What a two-helix minibinder needs to hold the regulator MraZ

The binder here covers a patch of MraZ where strands, loops and the end of a helical region meet. The patch is mixed: small greasy spots lie among arginines, a lysine and aspartates, so a binder has to match charge and fill shallow hollows at once. The target is the transcriptional regulator MraZ from Coriobacteriia, a member of a family of bacterial DNA-binding proteins. The structures are modelled, and every verdict on binding is read from a computed interface, not from an experiment.

Target, MraZ: MLIGAYPMSVDAKARVTLPSAFRRQMDKTIVLVPFAGHVNGFTQQDFTTWLNGLFDHGEERFNPRDRRDAKLKSGILGAALEVDLDSAGRLALGKLDASKPGSRERLGLTADVVVVGQEDHFEVWNAQKWNAEQESFEEDIDSLLYGDEGAR
Starting binder, 67 residues: QNPSYEELLEYYRAAQRALNEVAEALDAGEEGGDNEAELEALQDKYEALARLVFYFREALRRLRRAQ

A model of the two together, with the target as the first chain:
Amino acid sequence: MLIGAYPMSVDAKARVTLPSAFRRQMDKTIVLVPFAGHVNGFTQQDFTTWLNGLFDHGEERFNPRDRRDAKLKSGILGAALEVDLDSAGRLALGKLDASKPGSRERLGLTADVVVVGQEDHFEVWNAQKWNAEQESFEEDIDSLLYGDEGAR
Amino acid sequence: QNPSYEELLEYYRAAQRALNEVAEALDAGEEGGDNEAELEALQDKYEALARLVFYFREALRRLRRAQ
Repeated sequence: MLIGAYPMSVDAKARVTLPSAFRRQMDKTIVLVPFAGHVNGFTQQDFTTWLNGLFDHGEERFNPRDRRDAKLKSGILGAALEVDLDSAGRLALGKLDASKPGSRERLGLTADVVVVGQEDHFEVWNAQKWNAEQESFEEDIDSLLYGDEGAR
Repeated sequence: QNPSYEELLEYYRAAQRALNEVAEALDAGEEGGDNEAELEALQDKYEALARLVFYFREALRRLRRAQ
């Protein structure tokens, strides 16, 4: 289970190390999925499980004729790439730029990042964006946890 | 202890140099066949230095805003 937030610097070769606790749980091949504001990293198995779970909500299932489901799945698969960790456990974020030029700069992943566990995957965030998210969370934690407190 | 901006900048640059040196040692260890314990120690050192560089850069940013 991946948990915790770890500030890290990207090195001169556009590499970032995963925290040791995460490295022990990851495979050599990482599926990177860039989304608005951060990059997700999965094992191949966890990516498949996560992707399938996006479309399996109770009675609704993935429908290839549903334009929204098809567009979402295609967009995710088309943006995803596989990157091998090097023998030292470093993740080459520069592969994002090889796939789509300028990706690291648009995502803010050129210098200071935070590597964040999300149970079945990790995320790499621009550090300033992540800090802003955490400040909002700290202000709202009671509402997020006990939003219906008065109803009970 | 409150380092001056110039002292903090020197610490930051030293940490960056150290990180680059460990990165080179890791690259060489892949070629030279270092044992697993030595590579793991270098990985841990790399991780610690990458975090230290982050914190020095953060501290520098805070001092610039205070000006």

Two binder helices do the work. In the starting model, binder Asp27 on the first helix forms salt bridges with target Lys13, Arg15 and Arg90. On the second helix, binder Glu47 and Asp44 pair with target Arg23, Arg57 pairs with target Asp112, and Phe54 lies over target Pro7, Met8, Asp112 and Ala127. Each step below changes the baseline, the best design so far, and a change is kept only if the prediction improves.

1. Does p.Glu40Trp strengthen or weaken the complex with the target? It weakens it, by prediction, and the baseline stands. Glu40 sits on the binder's second helix and makes no steady contact with the target, so there is no clear bond to lose. Tryptophan is much larger, and its bulk may disturb the fit nearby, but the contacts don't settle the matter.

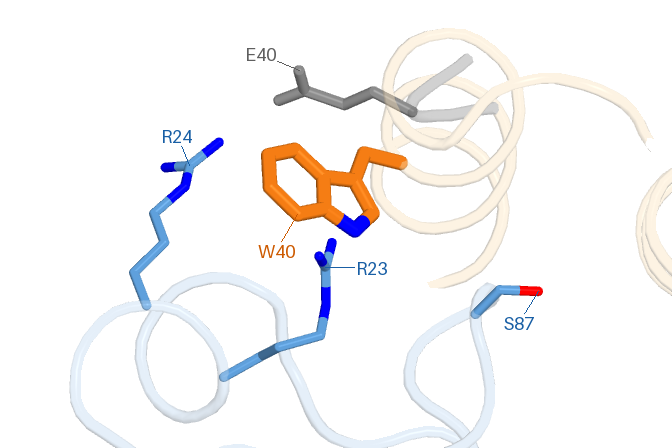
Close-up of p.Glu40Trp near target Arg23, Arg24 and Ser87, with the old side chain gray, the new one orange and the target's residues blue. The close-ups each come from a single predicted structure, whose polar contacts are dashed; the discussion ignores those that don't recur across predictions.

2. What does p.Arg51Gly do to binding? Decline, according to the model, so the replacement is dropped. Arg51, on the second helix, lies against target Met8 in the baseline. Glycine has no side chain to cover that methionine, and losing this contact is a plausible reason for the weaker prediction.

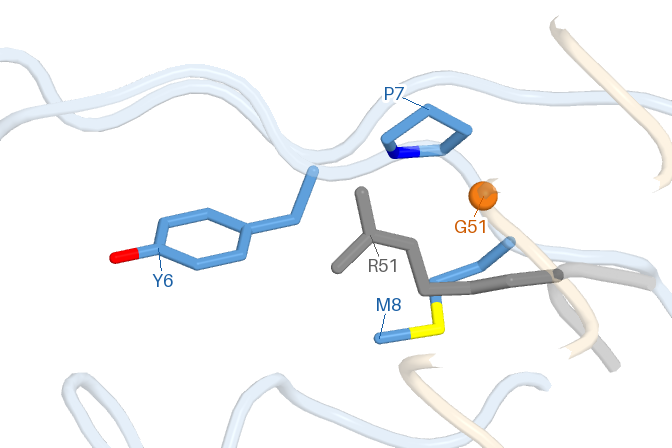
Close-up of p.Arg51Gly near target Tyr6, Pro7 and Met8.

3. Do p.Ala23Thr, p.Glu30Val, p.Phe54Tyr and p.Arg61Glu together raise, lower or preserve binding? They raise it in the prediction, and all four carry forward. Thr23 now packs on target Asp11. Val30 gives up a hydrogen bond to target Ser87 and rests on target Ala88. Tyr54 keeps its place on target Pro7, adds target Val114, and hydrogen-bonds to target Asn131, while its backbone bond to target Ser9 goes. Glu61 has no steady contact. Elsewhere, binder Tyr46 gains target Met8 and the backbone of Ser9, while binder Asp44 loses its salt bridge with target Arg23. Tyrosine's added polarity may suit the mixed surface around position 54, but the four changes came together, so none can claim the gain.

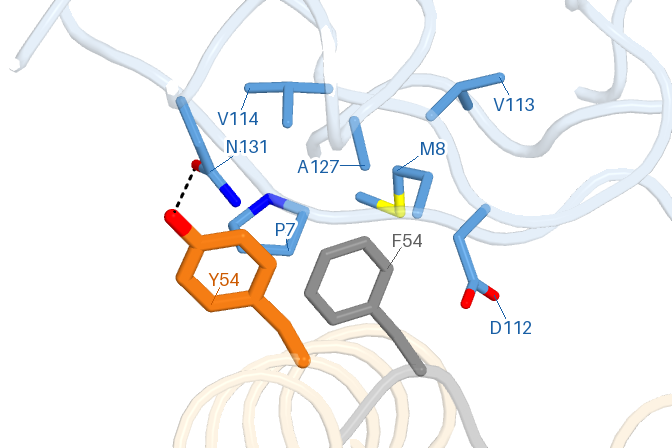
Close-up of p.Phe54Tyr with target Pro7, Met8, Asp112, Val113, Val114, Ala127 and Asn131.

4. Do p.Ala50Leu and p.Arg57His strengthen or weaken the complex? They weaken it greatly, by prediction, and the baseline stays. The model no longer finds a convincing placement for the binder. Before the change, small Ala50 sits against target Met8, and Arg57 holds target Asp112 through a salt bridge. Leucine may be too large for the close fit at position 50, though the pair can't be separated here.

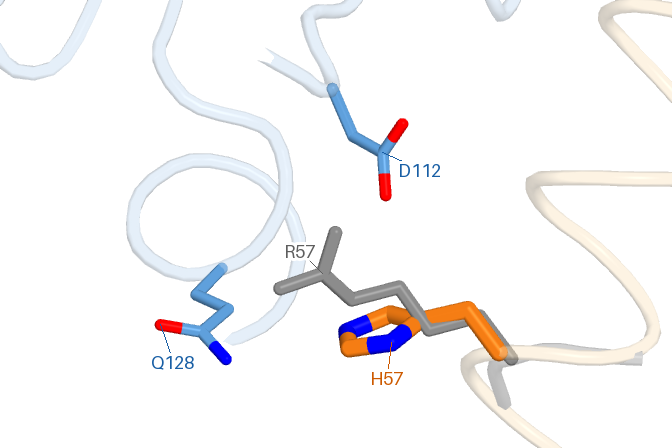
Close-up of p.Arg57His, laid onto the earlier design's pose, near target Asp112 and Gln128.

5. What is the consequence of p.Leu26Arg with p.Arg57Tyr? Decline, and a large one in the prediction; neither replacement is kept. Leu26, on the first helix, only grazes target Ala88 and Arg90, while Arg57 again supplies the salt bridge to target Asp112. The binding pose becomes uncertain. An arginine at position 26 would bring positive charge towards target Arg90, a likely source of repulsion, but the step doesn't show which change does the harm.

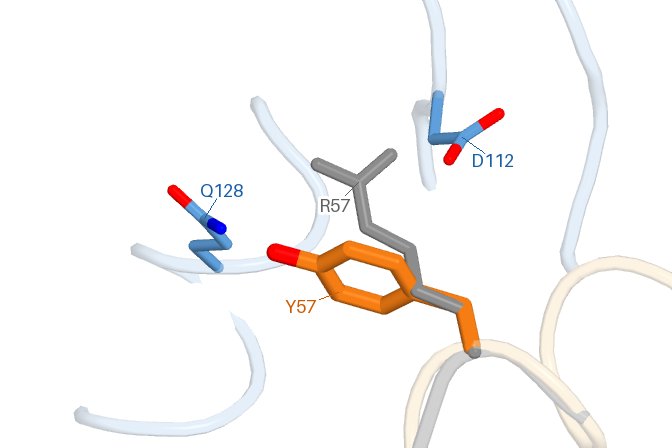
Close-up of p.Arg57Tyr, laid onto the earlier design's pose, near target Asp112 and Gln128.

6. Does p.Arg51Gln raise, lower or preserve binding? It preserves it, as far as the model can tell, and the baseline is unchanged. In the current baseline Arg51 has only a light touch on target Pro7, and glutamine has the same. Both side chains are polar and neither is firmly engaged, so the exchange probably costs little.

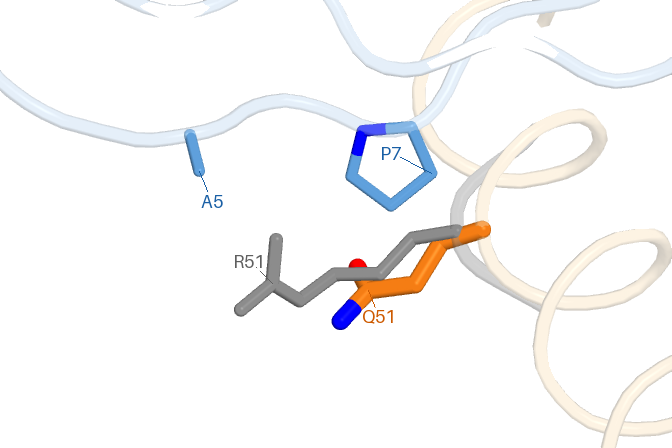
Close-up of p.Arg51Gln near target Ala5 and Pro7.

7. Do p.Gln16Lys and p.Glu58Val strengthen or weaken the complex? They strengthen it by a wide margin in the prediction, and both join the baseline. Gln16, on the first helix, has no steady contact; Lys16 hydrogen-bonds to target Ser9 and forms a salt bridge with target Asp112. Val58 swaps a hydrogen bond with target Asn131 for packing against the same residue. Binder Gln43 loses its packing on target Arg23 and Ala88, and Tyr54 loses its hydrogen bond to Asn131. The new opposite-charge pair at position 16 is a reasonable explanation, but the two changes weren't tested apart.

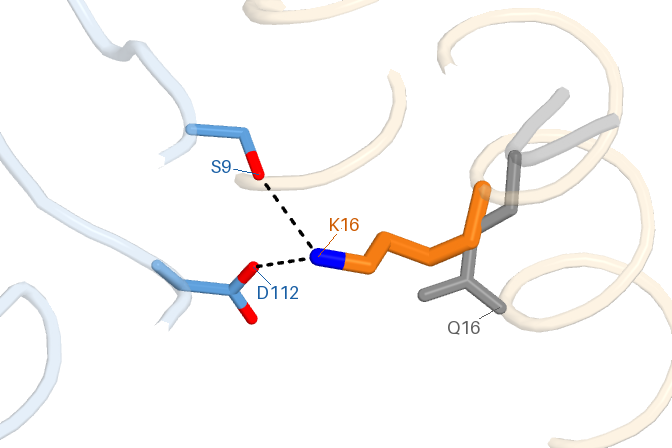
Close-up of p.Gln16Lys near target Ser9 and Asp112.

8. How does p.Arg57Met affect binding? Improvement, by prediction, and methionine stays. Arg57 gives up its salt bridge with target Asp112, and Met57 packs on target Ala127 and Gln128 instead. Binder Glu61 also loses a hydrogen bond to Gln128. Since Lys16 already pairs with Asp112, the second positive charge may be expendable, leaving room for a greasy side chain to pay its way.

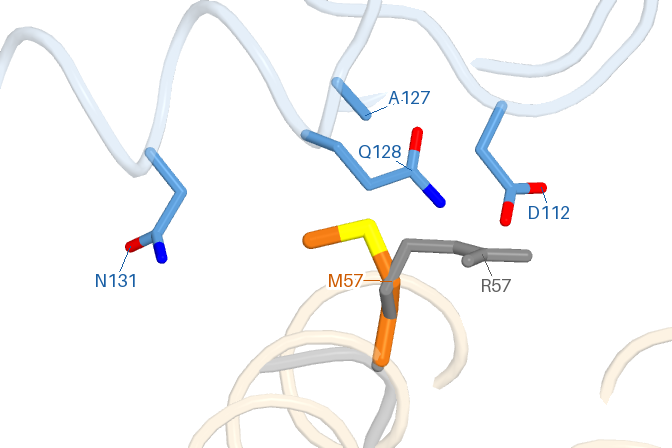
Close-up of p.Arg57Met near target Asp112, Ala127, Gln128 and Asn131.

9. Do p.Leu19Ala, p.Leu26Met, p.Leu39Asp and p.Arg65Glu together raise, lower or preserve binding? They lower it, the model suggests, and none is kept. Leu19, Leu26 and Leu39 have only light contacts, with target Ser9, with Ala88 and Arg90, and with Ser87 in turn. Arg65, near the end of the second helix, has a salt bridge with target Glu135, and glutamate there puts like charge against like. Binder Lys16 also loses its bond to Ser9, and Asp27 its bridge to Lys13. The charge reversal is a fair suspect, not a proven one.

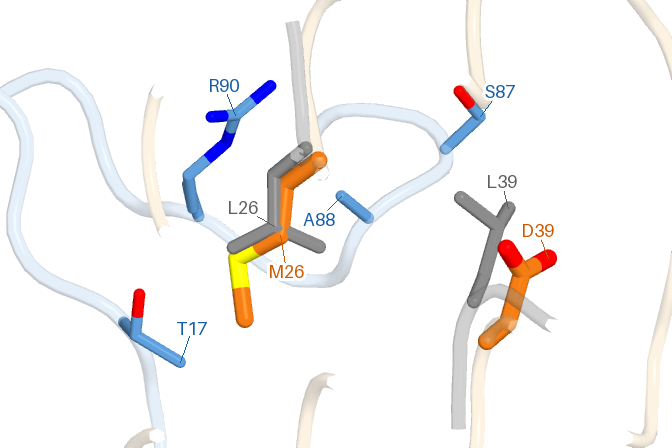
Close-up of p.Leu26Met and p.Leu39Asp near target Thr17, Ser87, Ala88 and Arg90.

10. Does p.Glu47Pro strengthen or weaken the complex? It weakens it severely, by prediction, and is left out. Glu47 packs on target Met8, and its side chain hydrogen-bonds to the backbone of target Ser20. Proline keeps neither contact, and binder Ala50 also comes away from Met8. Proline usually disrupts the middle of a helix, which probably disturbs more than this one position.

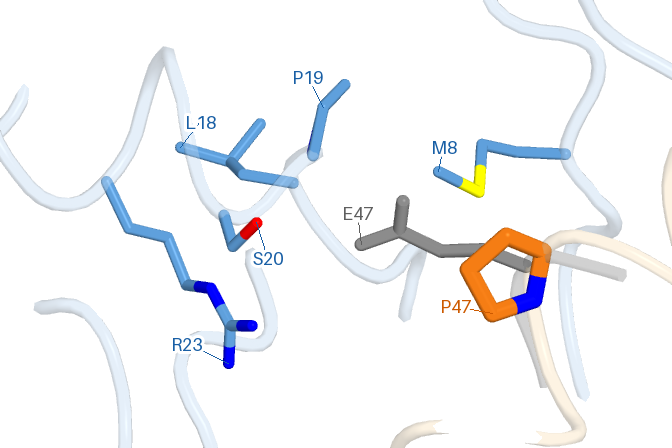
Close-up of p.Glu47Pro near target Met8, Leu18, Pro19, Ser20 and Arg23.

11. What do p.Tyr12Thr, p.Asn35Ser, p.Tyr46Ile and p.Ala50Gly do to binding? Decline, and a steep one in the model, so the baseline holds. Tyr12 packs on and hydrogen-bonds to target Asp112. Tyr46 covers target Met8 and Thr17 and bonds to the backbone of Ser9. Ala50 touches Met8, while Asn35 has no steady contact. Threonine and isoleucine both lack the aromatic ring, and isoleucine can't hydrogen-bond through its side chain. That may explain the lost pose, but the blame can't be divided.

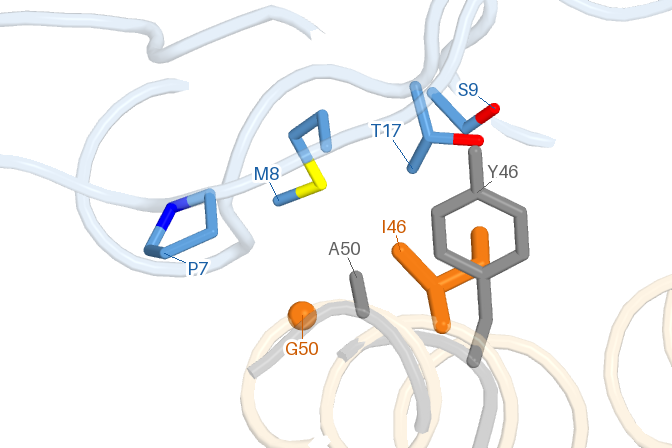
Close-up of p.Tyr46Ile and p.Ala50Gly, laid onto the earlier design's pose, near target Pro7, Met8, Ser9 and Thr17.

12. Do p.Lys16Tyr, p.Leu19His, p.Val30Thr and p.Arg51Trp raise, lower or preserve binding? They lower it sharply in the prediction, and all four are dropped. Lys16 is the most engaged of the group, bound to target Ser9 and Asp112. Arg51 packs on target Pro7, while Leu19 and Val30 have only light contacts. Tyrosine has no positive charge to offer Asp112, which may matter most, though the combination leaves that open.

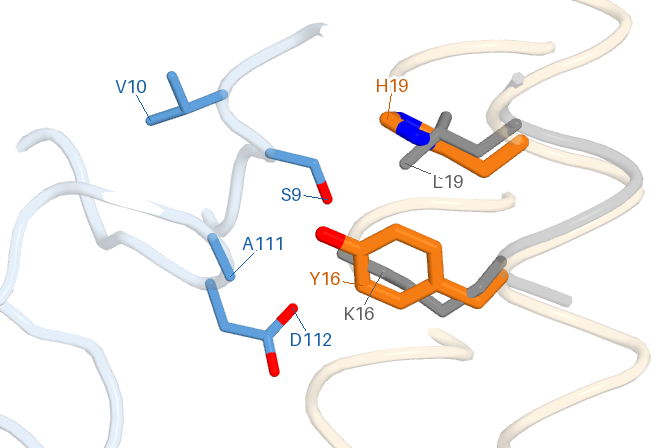
Close-up of p.Lys16Tyr and p.Leu19His near target Ser9, Val10, Ala111 and Asp112.

13. Do p.Gln43Trp, p.Glu47Asp, p.Arg51Met and p.Met57Asn strengthen or weaken the complex? They weaken it greatly, by prediction, and the baseline remains. Gln43 hydrogen-bonds to target Arg23 and to the backbone of target Ala88, Glu47 bonds to the backbone of Ser20, Arg51 rests on Pro7, and Met57 packs on Ala127 and Gln128. Tryptophan can't readily replace glutamine's polar bonds, one likely cost among several that can't be told apart.

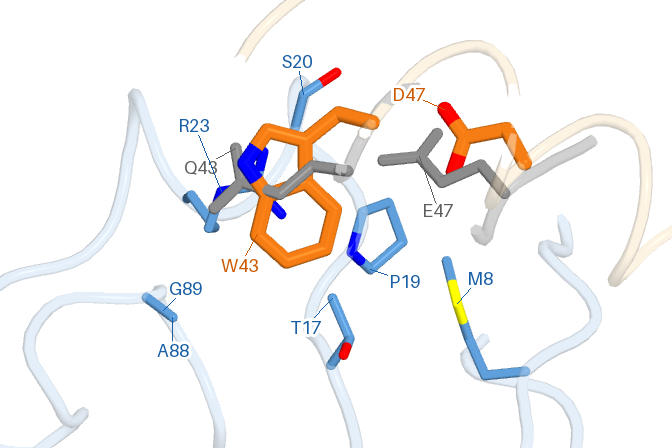
Close-up of p.Gln43Trp and p.Glu47Asp near target Met8, Thr17, Pro19, Ser20, Arg23, Ala88 and Gly89.

14. With the improved baseline, what is the effect of p.Arg51Gly? None, in the model's estimate, and arginine stays. Its packing on target Pro7 shrinks to a light touch. The same replacement looked harmful in the starting design, so its cost seems to depend on the surrounding interface, perhaps because other contacts now carry more of the load.

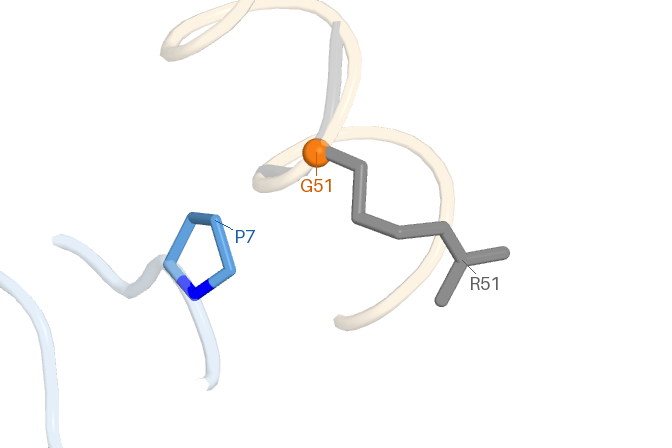
Close-up of p.Arg51Gly near target Pro7.

15. Do p.Arg13Glu and p.Ala59Gly raise, lower or preserve binding? They preserve it, by prediction, and the baseline doesn't change. Arg13 on the first helix and Ala59 on the second have no steady contact with the target before or after. With no partner in reach, even a reversed charge at position 13 has little to act on.

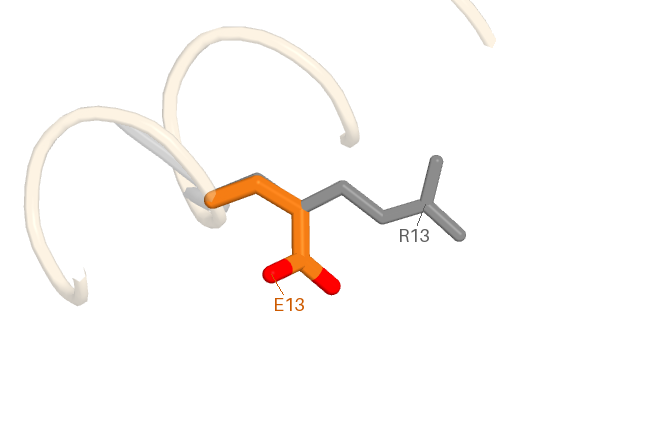
Close-up of p.Arg13Glu, with no target residue close enough to be drawn.

16. Do p.Lys16Met, p.Glu47Arg, p.Ala50Val and p.Tyr54His strengthen or weaken the complex? They weaken it heavily in the prediction, and none is carried forward. Lys16 holds target Ser9 and Asp112, Glu47 meets Met8 and the backbone of Ser20, Ala50 sits on Met8, and Tyr54 packs on Pro7, Val114 and Ala127. Methionine cannot form a salt bridge with Asp112, and that loss probably contributes, but four contact positions change at once.

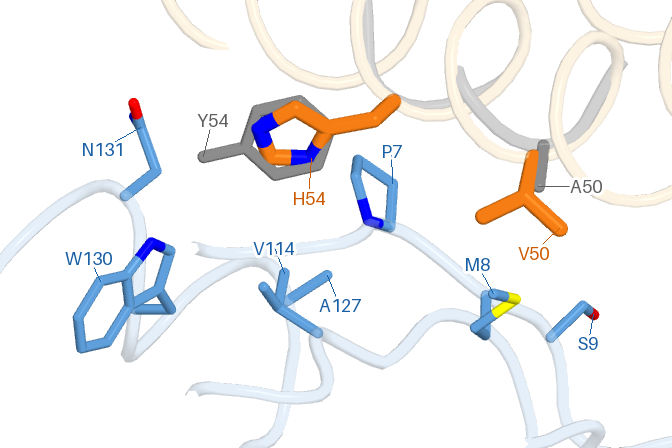
Close-up of p.Tyr54His and p.Ala50Val, laid onto the earlier design's pose, near target Pro7, Met8, Ser9, Val114, Ala127, Trp130 and Asn131.

17. What is the consequence of p.Leu63Ala? None, as predicted, so leucine stays. Leu63 is on the second helix and has no steady contact with the target, and neither does alanine. Trimming a side chain that isn't at the interface would be expected to matter little.

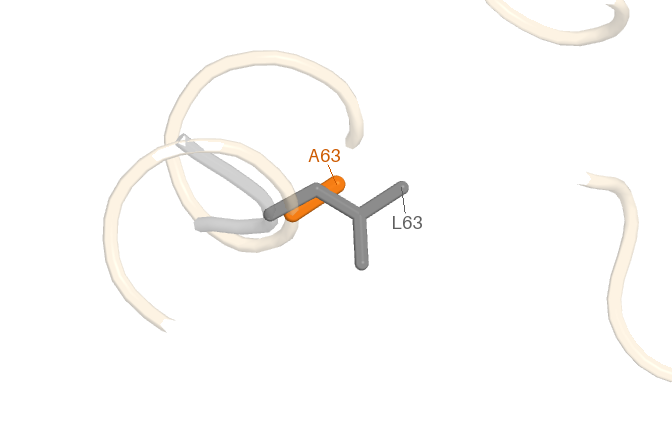
Close-up of p.Leu63Ala, with no target residue close enough to be drawn.

18. Does p.Leu8Asn raise, lower or preserve binding? It preserves it in the model, and the baseline stands. Leu8, on the first helix, makes no steady contact with the target. Asparagine is more polar but finds no partner there either, which fits the flat result.

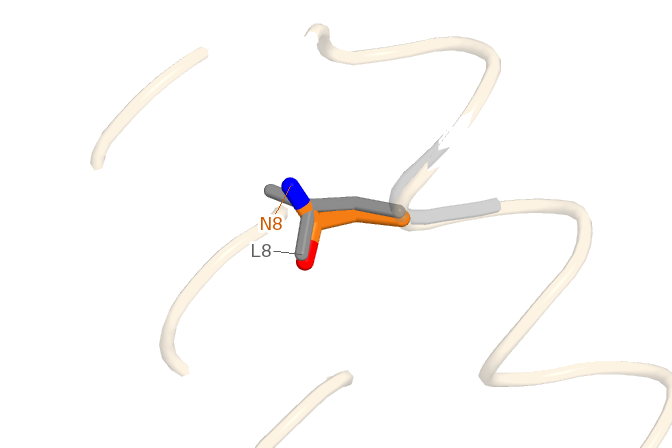
Close-up of p.Leu8Asn, with no target residue close enough to be drawn.

19. Does p.Gln1Asn strengthen or weaken the complex? It does neither, by prediction, and glutamine remains. Gln1 lies in the loose start of the chain, away from the target. Asparagine is a slightly shorter side chain of the same polar kind, and it makes no steady contact either.

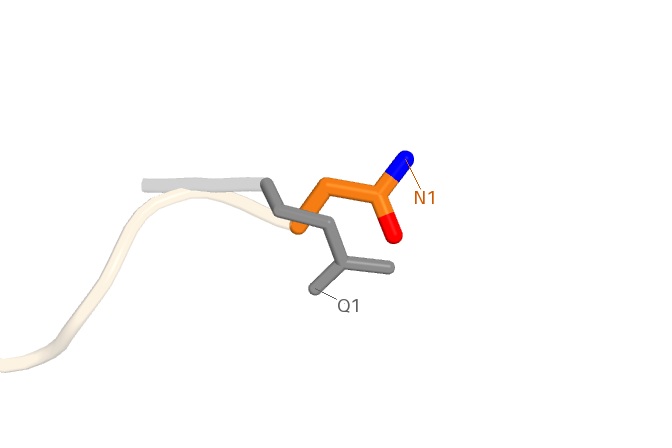
Close-up of p.Gln1Asn, with no target residue close enough to be drawn.

The best design is therefore the baseline set at step 8. It carries seven replacements, p.Gln16Lys, p.Ala23Thr, p.Glu30Val, p.Phe54Tyr, p.Arg57Met, p.Glu58Val and p.Arg61Glu, and its predicted binding is far stronger than the start's.

Final binder: QNPSYEELLEYYRAAKRALNEVTEALDAGVEGGDNEAELEALQDKYEALARLVYYFMVALERLRRAQ

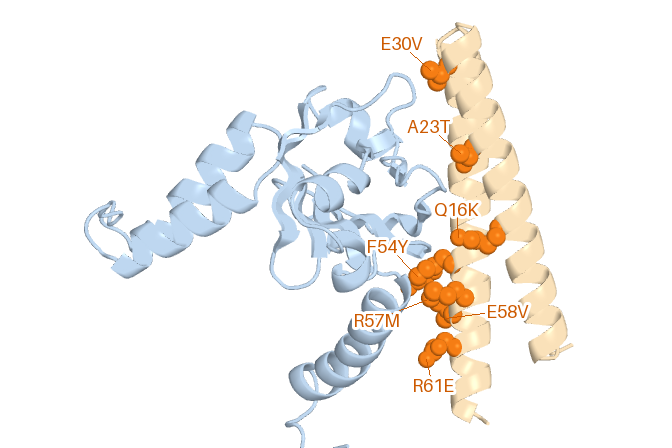
The whole final complex, with the target pale blue, the binder pale orange and the side chains that differ from the start shown as orange spheres.

What does this target want from a binder? The predictions favor charge matched to charge. Binder Asp27 faces target Lys13, Arg15 and Arg90; Lys16 answers Asp112; and Arg62 and Arg65 pair with Glu135. Tyrosine or methionine at position 16, and glutamate at position 65, appear only in combinations that fare worse, so keeping the original charges is the cautious reading.

The middle of the second helix wants a close, partly polar fit. Position 47 favors glutamate, and proline there is costly on its own. Position 43 seems to suit glutamine, and position 46 a tyrosine that can both pack and hydrogen-bond. Alanine at position 50 looks worth keeping, since leucine, glycine and valine all appear in failed predictions, though never alone. Further along, Tyr54 and Val58 belong to successful combinations, and Met57 is favored over arginine in a direct comparison.

Position 51 is more forgiving once the rest of the interface is in place, and positions with no target contact often tolerate change. Glu40 is the warning: a bulky tryptophan there is predicted to hurt even without a steady contact to lose.